# Varying a nanobody against an HPt domain-containing protein

The starting design is a 115-residue nanobody modelled against a largely helical site on an HPt domain-containing protein from *Pseudoduganella rivuli*. All structures and binding outcomes here are computed, and none is measured.

Target sequence: MRWNSVAACRMAWCFSPNLSISMKCAAMCAPAAPRPCASACATPPRFPSMAYRHIDPSKLLATVGGDVAGYRQLAGIYLATTPAIHEQLQQALAGGDCQRTARACHTLKTSVLLVGASEFGDMLQALERFAQHDEQAVLPLARAEVARLFSLVEEEVRQSLSD

Starting nanobody: QVQLQESGGGLVQAGGSLRLSCAVSGIDFEKARLYWYRQAPGKQRELVAIIDENWLPLYADSAKGRFTISRDNTKNTVYLQMDNLKPEDTAVYYCNARRGFASYWGQGTQVTVSS

Co-folded model of the target and the binder:
Amino acid sequence: MRWNSVAACRMAWCFSPNLSISMKCAAMCAPAAPRPCASACATPPRFPSMAYRHIDPSKLLATVGGDVAGYRQLAGIYLATTPAIHEQLQQALAGGDCQRTARACHTLKTSVLLVGASEFGDMLQALERFAQHDEQAVLPLARAEVARLFSLVEEEVRQSLSD
Amino acid sequence: QVQLQESGGGLVQAGGSLRLSCAVSGIDFEKARLYWYRQAPGKQRELVAIIDENWLPLYADSAKGRFTISRDNTKNTVYLQMDNLKPEDTAVYYCNARRGFASYWGQGTQVTVSS
Repeated sequence: MRWNSVAACRMAWCFSPNLSISMKCAAMCAPAAPRPCASACATPPRFPSMAYRHIDPSKLLATVGGDVAGYRQLAGIYLATTPAIHEQLQQALAGGDCQRTARACHTLKTSVLLVGASEFGDMLQALERFAQHDEQAVLPLARAEVARLFSLVEEEVRQSLSD
Repeated sequence: QVQLQESGGGLVQAGGSLRLSCAVSGIDFEKARLYWYRQAPGKQRELVAIIDENWLPLYADSAKGRFTISRDNTKNTVYLQMDNLKPEDTAVYYCNARRGFASYWGQGTQVTVSS
């Protein structure tokens, strides 16, 4: 069991799905009212909000005004462009290259936030700040977690195109 | 004057746990990045764990899954919970706080893990 729960607890509060990683503070929940059936119809997105742990497709859908084709186009652009930026980031992290890390984090963060991947966005912002303060020795420690989050976000963006 | 004072070290059997604390004064703790390092005899000091001002933790591979860094901004204290300790974790553990480009070190606390 990986103990990322303190960070995950803090992040779970921010993301708060019906999750199971809860500590004592996960409060989960709230008496989760099952909402799908009673509410006014804001158009239900094709993406049930509880199906995604690492992205929020409704955020990108709102950006395109509910246009599903626009969503699919932008999600496709995400999938086409972010692997190269991720590779640049991984090389910079491995070499402790603060300037390249900060640039890659800044660039990737924009795309990641567009798909609502707040946890990965927070990680990228922290790395950008470490790099801006010349924390060379910190950067290689982030490689595995960055790879994990990138892969999880990438998979959920692909999933959202199948839904 | 910036002061960092570690505590909580000691002798423990393999498989045991310790919780290190580091009380920090003299800087804006909420904006500080907080680090635990360790140095075993004859070895270079190595970074173990970090928690930034937004509470994001990062861990060295040797610590993942066994150690947890946390911070309490109301007590100006950073912690390192160390579980499932192994003899190779024996080292002096140092607290480090950084604010901007300034870096401040504690004097260290000894952790000894017997087999």

Numbering runs sequentially along each chain, without an antibody scheme. The nanobody's Leu47 (framework) and Ile50, Leu56 and Leu58 (CDR2) cover a hydrophobic patch formed by the target's Met123, Phe130, Val138, Leu141 and Ala142. The target's Glu135 takes a hydrogen bond from Tyr35 (CDR1) and salt bridges from Arg33 (CDR1) and Arg98 (CDR3). Arg33 also lies against the target's Phe130 and His133, Phe101 (CDR3) touches that same histidine, and Glu53 (CDR2) pairs with the target's Arg129.

Each variant is compared with the working design, the best one so far. All replacements are in the nanobody.

## D52H

What does histidine do in place of Asp52 in CDR2? Predicted binding is weaker. The aspartate only grazes the target's Ala126 and Phe130, whereas histidine packs against both. However, the nanobody's Tyr35 stops packing on the target's Glu135, and its Leu58 leaves Met123. The ring may fit only at its neighbours' expense, and the starting design stays.

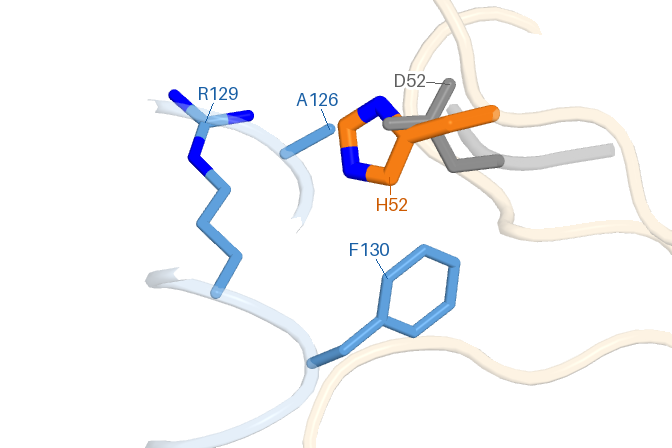
D52H beside the target's Ala126, Arg129 and Phe130, with the old side chain gray, the new one orange and target residues blue. These views use one predicted model apiece and draw its polar contacts as dashes; the text goes by what most predictions agree on, which may be fewer bonds.

## P57Y/L58I

How does CDR2 respond to tyrosine at 57 and isoleucine at 58? Predicted binding is far weaker, with no reliable placement on the target. Pro57 has no lasting contact, while Leu58 rests on the target's Met123 and Ala142. Isoleucine branches closer to the backbone and may fit poorly, or losing proline may alter the loop. Neither replacement is kept.

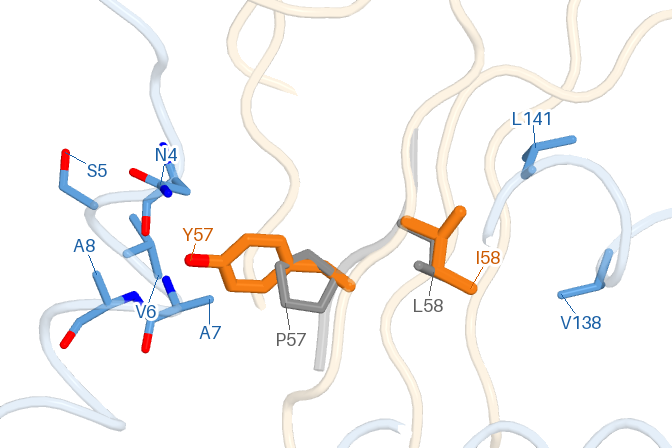
P57Y/L58I laid onto the earlier pose, with the target's Asn4 to Ala8, Val138 and Leu141.

## D52W/F101Y

What follows from tryptophan at 52 and tyrosine at 101? The computed binding is weaker, and the nanobody's position becomes uncertain. Tryptophan adds considerable bulk where Asp52 skims the target's Ala126 and Phe130, and tyrosine adds a hydroxyl to the ring touching the target's His133. Crowding at 52 would agree with the histidine result, but either replacement could be responsible. Both are dropped.

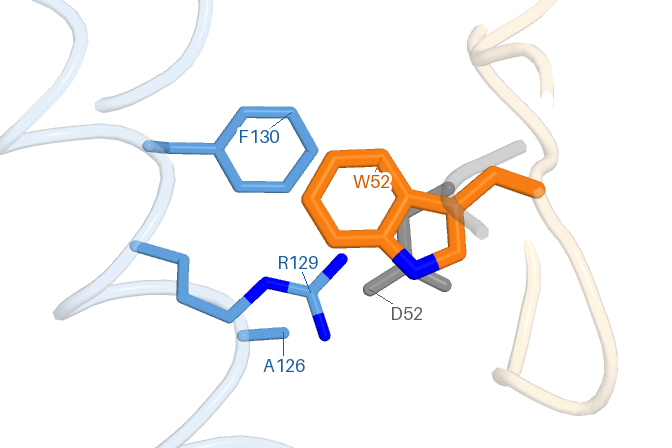
D52W near the target's Ala126, Arg129 and Phe130.

## D52V

How does valine fare at 52? Predicted binding is stronger, and this variant becomes the working design. Valine packs on the target's Ala126 and Phe130, and the nanobody shifts. Its Trp55 (CDR2) now lies on the target's Asp122 and Met123, and its Glu53 on Ala126, while the Leu58–Met123 and Phe101–His133 contacts lapse. Since histidine reaches the same target residues as valine, contact alone is evidently not enough: a compact, nonpolar side chain seems to suit this spot.

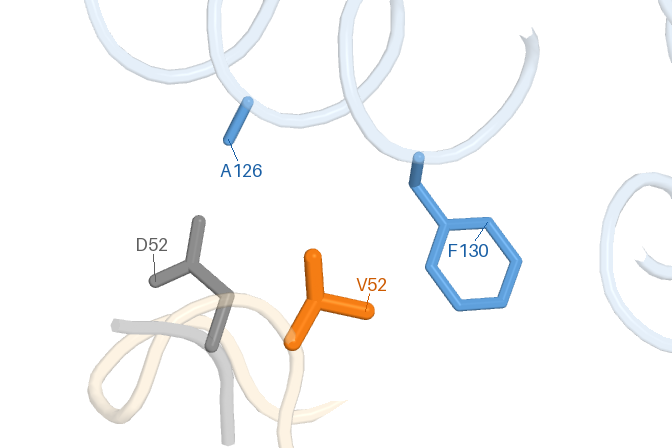
D52V with the target's Ala126 and Phe130.

## R33T/I50L

What happens with threonine at 33 and leucine at 50? The pair weakens predicted binding and is not kept. Threonine still touches the target's Phe130 but cannot make arginine's salt bridge to Glu135. Leucine, like isoleucine, covers the target's Phe130 and Val138. The nanobody's Phe101 regains His133, but its Tyr35 no longer packs on Glu135, and its Val52 and Glu53 leave Ala126. These losses may add up, though neither replacement can be singled out.

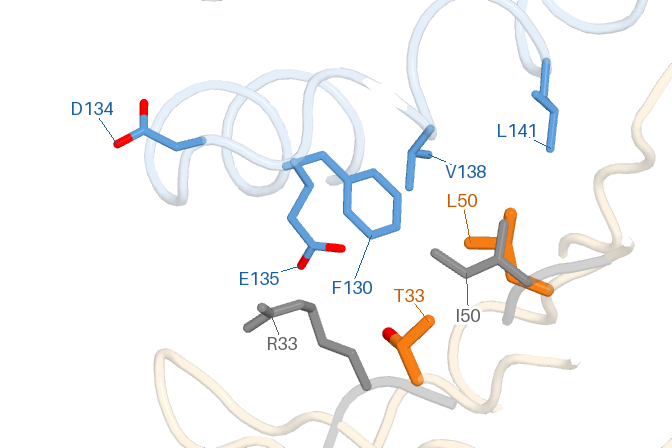
R33T/I50L among the target's Phe130, Asp134, Glu135, Val138 and Leu141.

## I50L/P57R

And if leucine at 50 comes with arginine at 57? Here predicted binding is stronger, and both join Val52 in the working design. Leu50 keeps the contacts with the target's Phe130 and Val138, and Arg57, like proline, has no persistent partner. The nanobody's Leu56 gains Phe130 and its Phe101 regains His133, while the same packing on Glu135 and Ala126 is lost as in the previous variant. Those losses alone therefore cannot explain that result. Removing proline may let CDR2 settle differently, but the credit belongs to the pair.

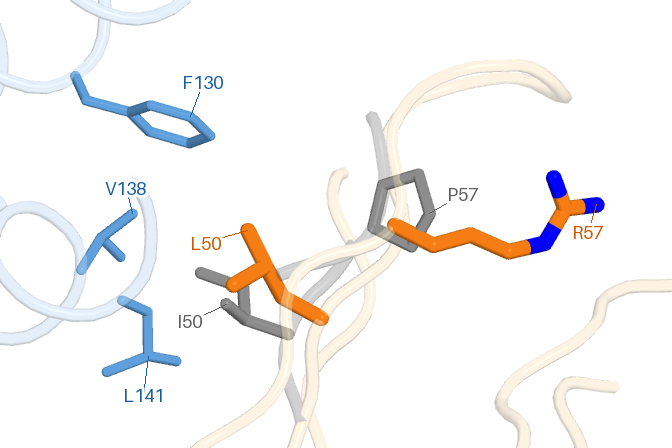
I50L/P57R with the target's Phe130, Val138 and Leu141.

## L58I/R98E

What comes of isoleucine at 58 with glutamate at 98? Predicted binding becomes far weaker, and no dependable arrangement emerges. In the working design, Leu58 sits on the target's Leu141 and Ala142, and Arg98 forms a salt bridge with its Glu135. Glutamate would face that acid with a like charge, a plausible source of repulsion. L58I also appears in an earlier setback, so both are suspect, and both are discarded.

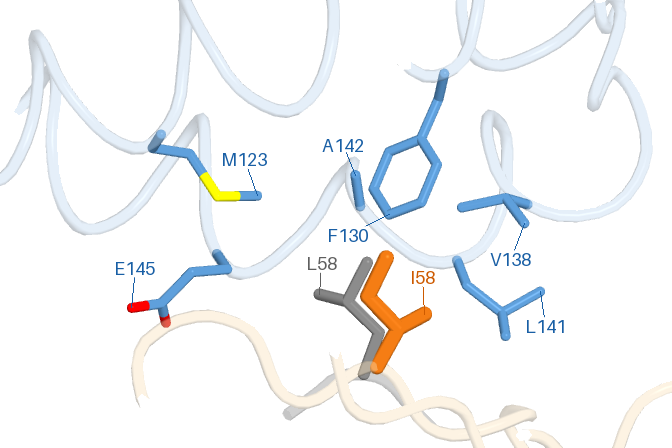
L58I laid onto the earlier pose, with the target's Met123, Phe130, Val138, Leu141, Ala142 and Glu145.

## R33T/E53G

What does threonine at 33 do alongside glycine at 53? Binding is predicted to be stronger, and both enter the working design. Thr33 retains the target's Phe130 and gives up the salt bridge to Glu135, on which the nanobody's Arg98 now packs. Glu53 has no regular contact by this stage, and neither does glycine. The nanobody's Leu56 leaves Phe130.

The contacts do not clearly explain the gain. Since R33T is also part of an earlier, less favorable variant, its effect may depend on its surroundings, or glycine may supply the benefit.

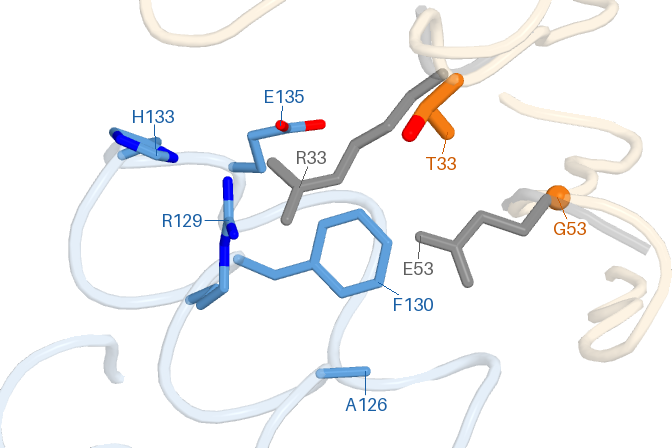
R33T/E53G near the target's Ala126, Arg129, Phe130, His133 and Glu135.

## Y35N/V52L

How do asparagine at 35 and leucine at 52 compare with the working design? They give far weaker predicted binding and no trustworthy model of the complex. Asparagine is probably too short to reproduce Tyr35's hydrogen bond to the target's Glu135. Leucine is longer than Val52 and may crowd the target's Phe130. Either could matter, and neither is retained.

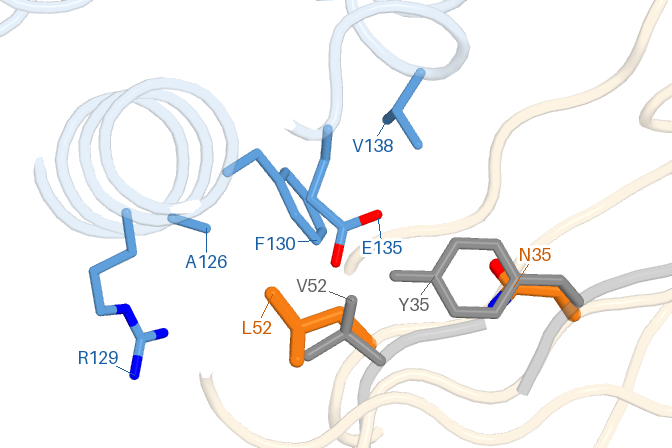
Y35N/V52L with the target's Ala126, Arg129, Phe130, Glu135 and Val138.

## Y35N/L58D

What if asparagine at 35 is paired with aspartate at 58? Again predicted binding is far weaker, with the placement unresolved. Besides removing the tyrosine that bonds to the target's Glu135, this puts a charge where leucine meets the target's nonpolar Leu141 and Ala142. Burying a carboxylate is generally costly, though Y35N alone might account for the result. The working design stands.

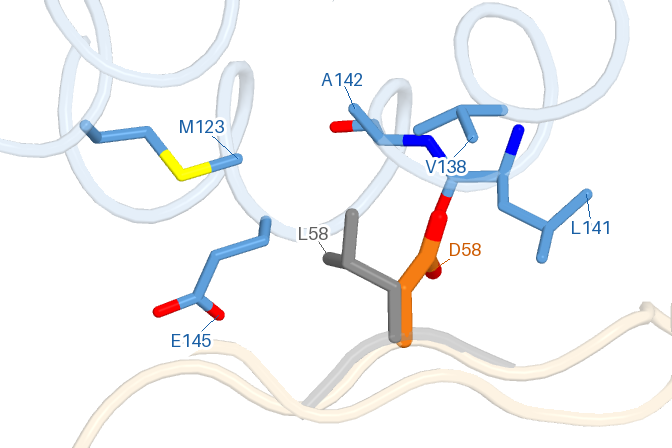
L58D laid onto the earlier pose, with the target's Met123, Val138, Leu141, Ala142 and Glu145.

## K31Y

What is the effect of tyrosine in place of Lys31 in CDR1? Predicted binding is weaker. Lysine has no consistent contact, while tyrosine packs on the target's Phe130 and His133, but with the nanobody bound in a different arrangement. The new aromatic contacts apparently do not make up for leaving the previous fit, so Lys31 stays.

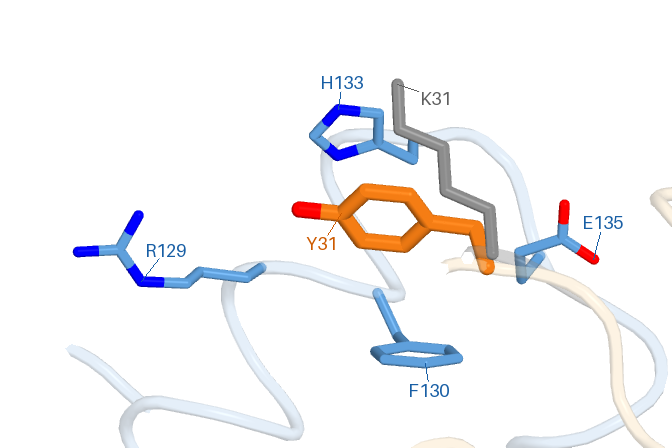
K31Y, with the old binder laid onto the new pose, near the target's Arg129, Phe130, His133 and Glu135.

## L50F/Y59F

What do phenylalanines at 50 and 59 in CDR2 bring? Far weaker binding is predicted, and the nanobody cannot be placed with confidence. Leu50 fits against the target's Phe130 and Val138, where a rigid ring may be too large. Tyr59 only brushes the target's Leu141, so its lost hydroxyl seems the less likely cause, though it is not tested alone. The pair is set aside.

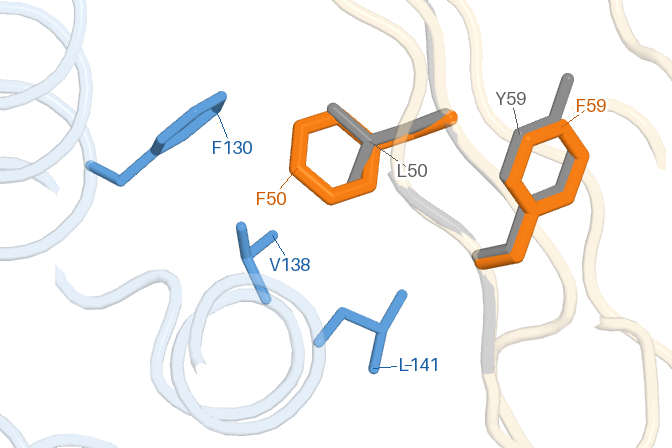
L50F/Y59F laid onto the earlier pose, with the target's Phe130, Val138 and Leu141.

## W55N/L58Y

How does the design respond to asparagine at 55 and tyrosine at 58? Its predicted binding is far weaker, without a convincing bound position. Trp55 spreads across the target's Asp122, Met123 and Ala126, a surface that asparagine is too small to cover. Tyrosine may also overfill Leu58's place against the target's Leu141 and Ala142. Neither is carried forward.

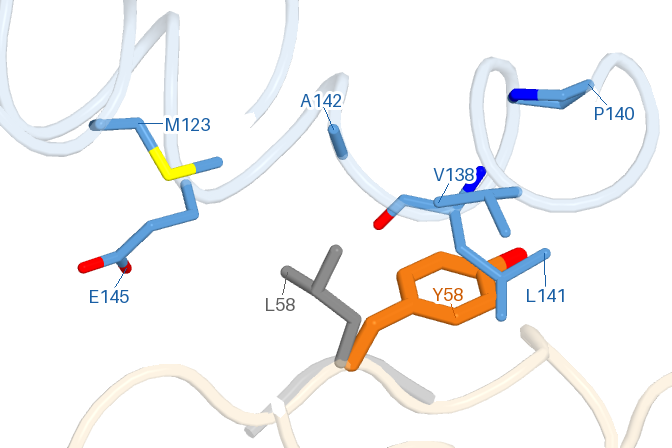
L58Y laid onto the earlier pose, with the target's Met123, Val138, Pro140, Leu141, Ala142 and Glu145.

## L50D/L56M

What results from aspartate at 50 and methionine at 56? The computed binding is far weaker, and the geometry of the complex is in doubt. Aspartate brings a charge to the hydrophobic contact with the target's Phe130 and Val138. That looks more disruptive than exchanging Leu56 for another nonpolar residue against the target's Met123, but the effects are not separated. Both leucines remain.

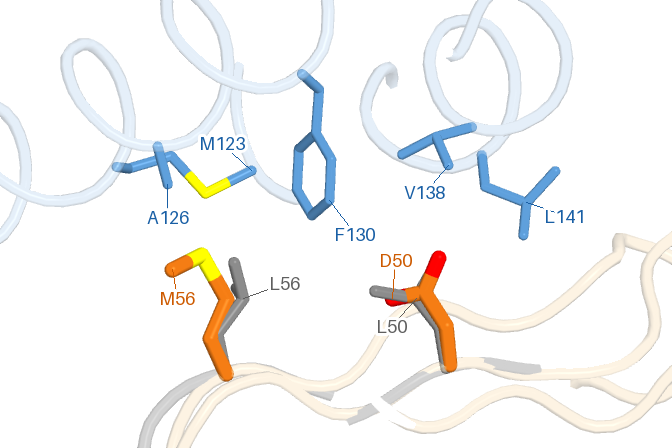
L50D/L56M laid onto the earlier pose, with the target's Met123, Ala126, Phe130, Val138 and Leu141.

## R98G/F101M

What happens in CDR3 with glycine at 98 and methionine at 101? Predicted binding is far weaker, and no reliable complex is found. Glycine removes Arg98's packing and the only remaining salt bridge to the target's Glu135, while methionine replaces the ring resting on the target's His133. Both losses may contribute, and the working design is unchanged.

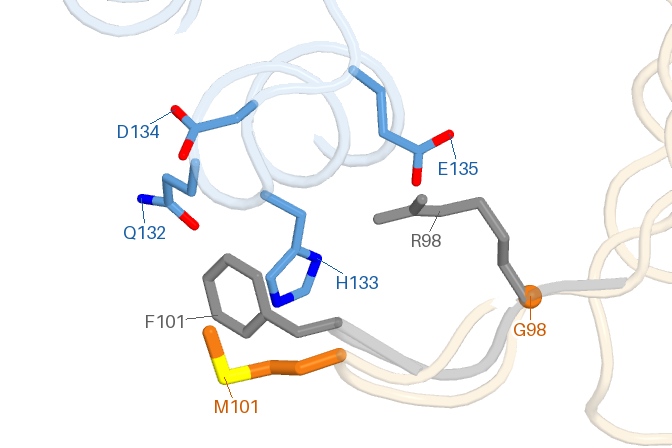
R98G/F101M laid onto the earlier pose, with the target's Gln132, His133, Asp134 and Glu135.

## R33T/I50L/D52V/E53G/P57R

The best design overall carries these replacements. Its predicted binding is far stronger than the starting design's, and its interface is modelled with confidence.

Final nanobody: QVQLQESGGGLVQAGGSLRLSCAVSGIDFEKATLYWYRQAPGKQRELVALIVGNWLRLYADSAKGRFTISRDNTKNTVYLQMDNLKPEDTAVYYCNARRGFASYWGQGTQVTVSS

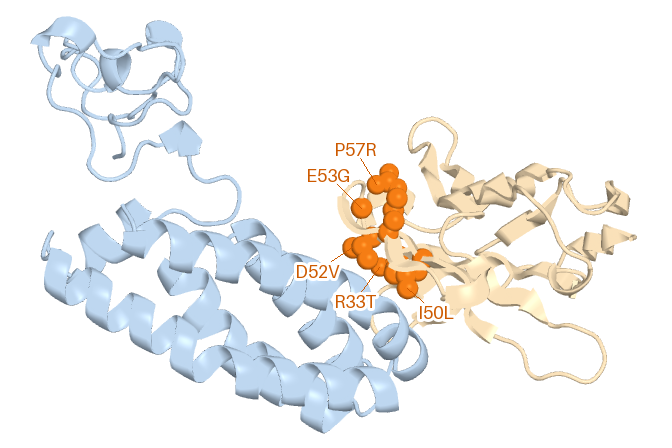
The final complex, with the target pale blue, the nanobody pale orange and side chains that differ from the start as orange spheres.

## What this target wants from a binder

The predictions favor a closely fitted hydrophobic surface. The nanobody's Leu50 covers the target's Phe130 and Val138, with compact Val52 and Thr33 also against Phe130. Leu47 lies on the target's Ala137, Val138 and Leu141, and Leu58 on its Leu141 and Ala142. The broad ring of Trp55 spans the target's Asp122, Met123 and Ala126, with Leu56 also on Met123.

Beside this patch, the predictions favor a long hydrogen-bond donor and a positive charge for the target's Glu135, supplied by Tyr35 and Arg98. The nanobody's Phe101 offers a ring to the target's His133, and its framework Asp61 pairs with the target's Arg143. Gly53 and Arg57 make no lasting contact, so any benefit from them is probably indirect.

In the nanobody, the predictions argue against side chains larger than valine at 52, acids or rings at 50, exchanging Leu58, shrinking Tyr35 or Trp55, and losing the positive charge at 98. Most of these cautions rest on paired replacements and remain inferences. The single replacements D52H and K31Y show most directly that a new contact can come with weaker predicted binding when the surrounding fit changes.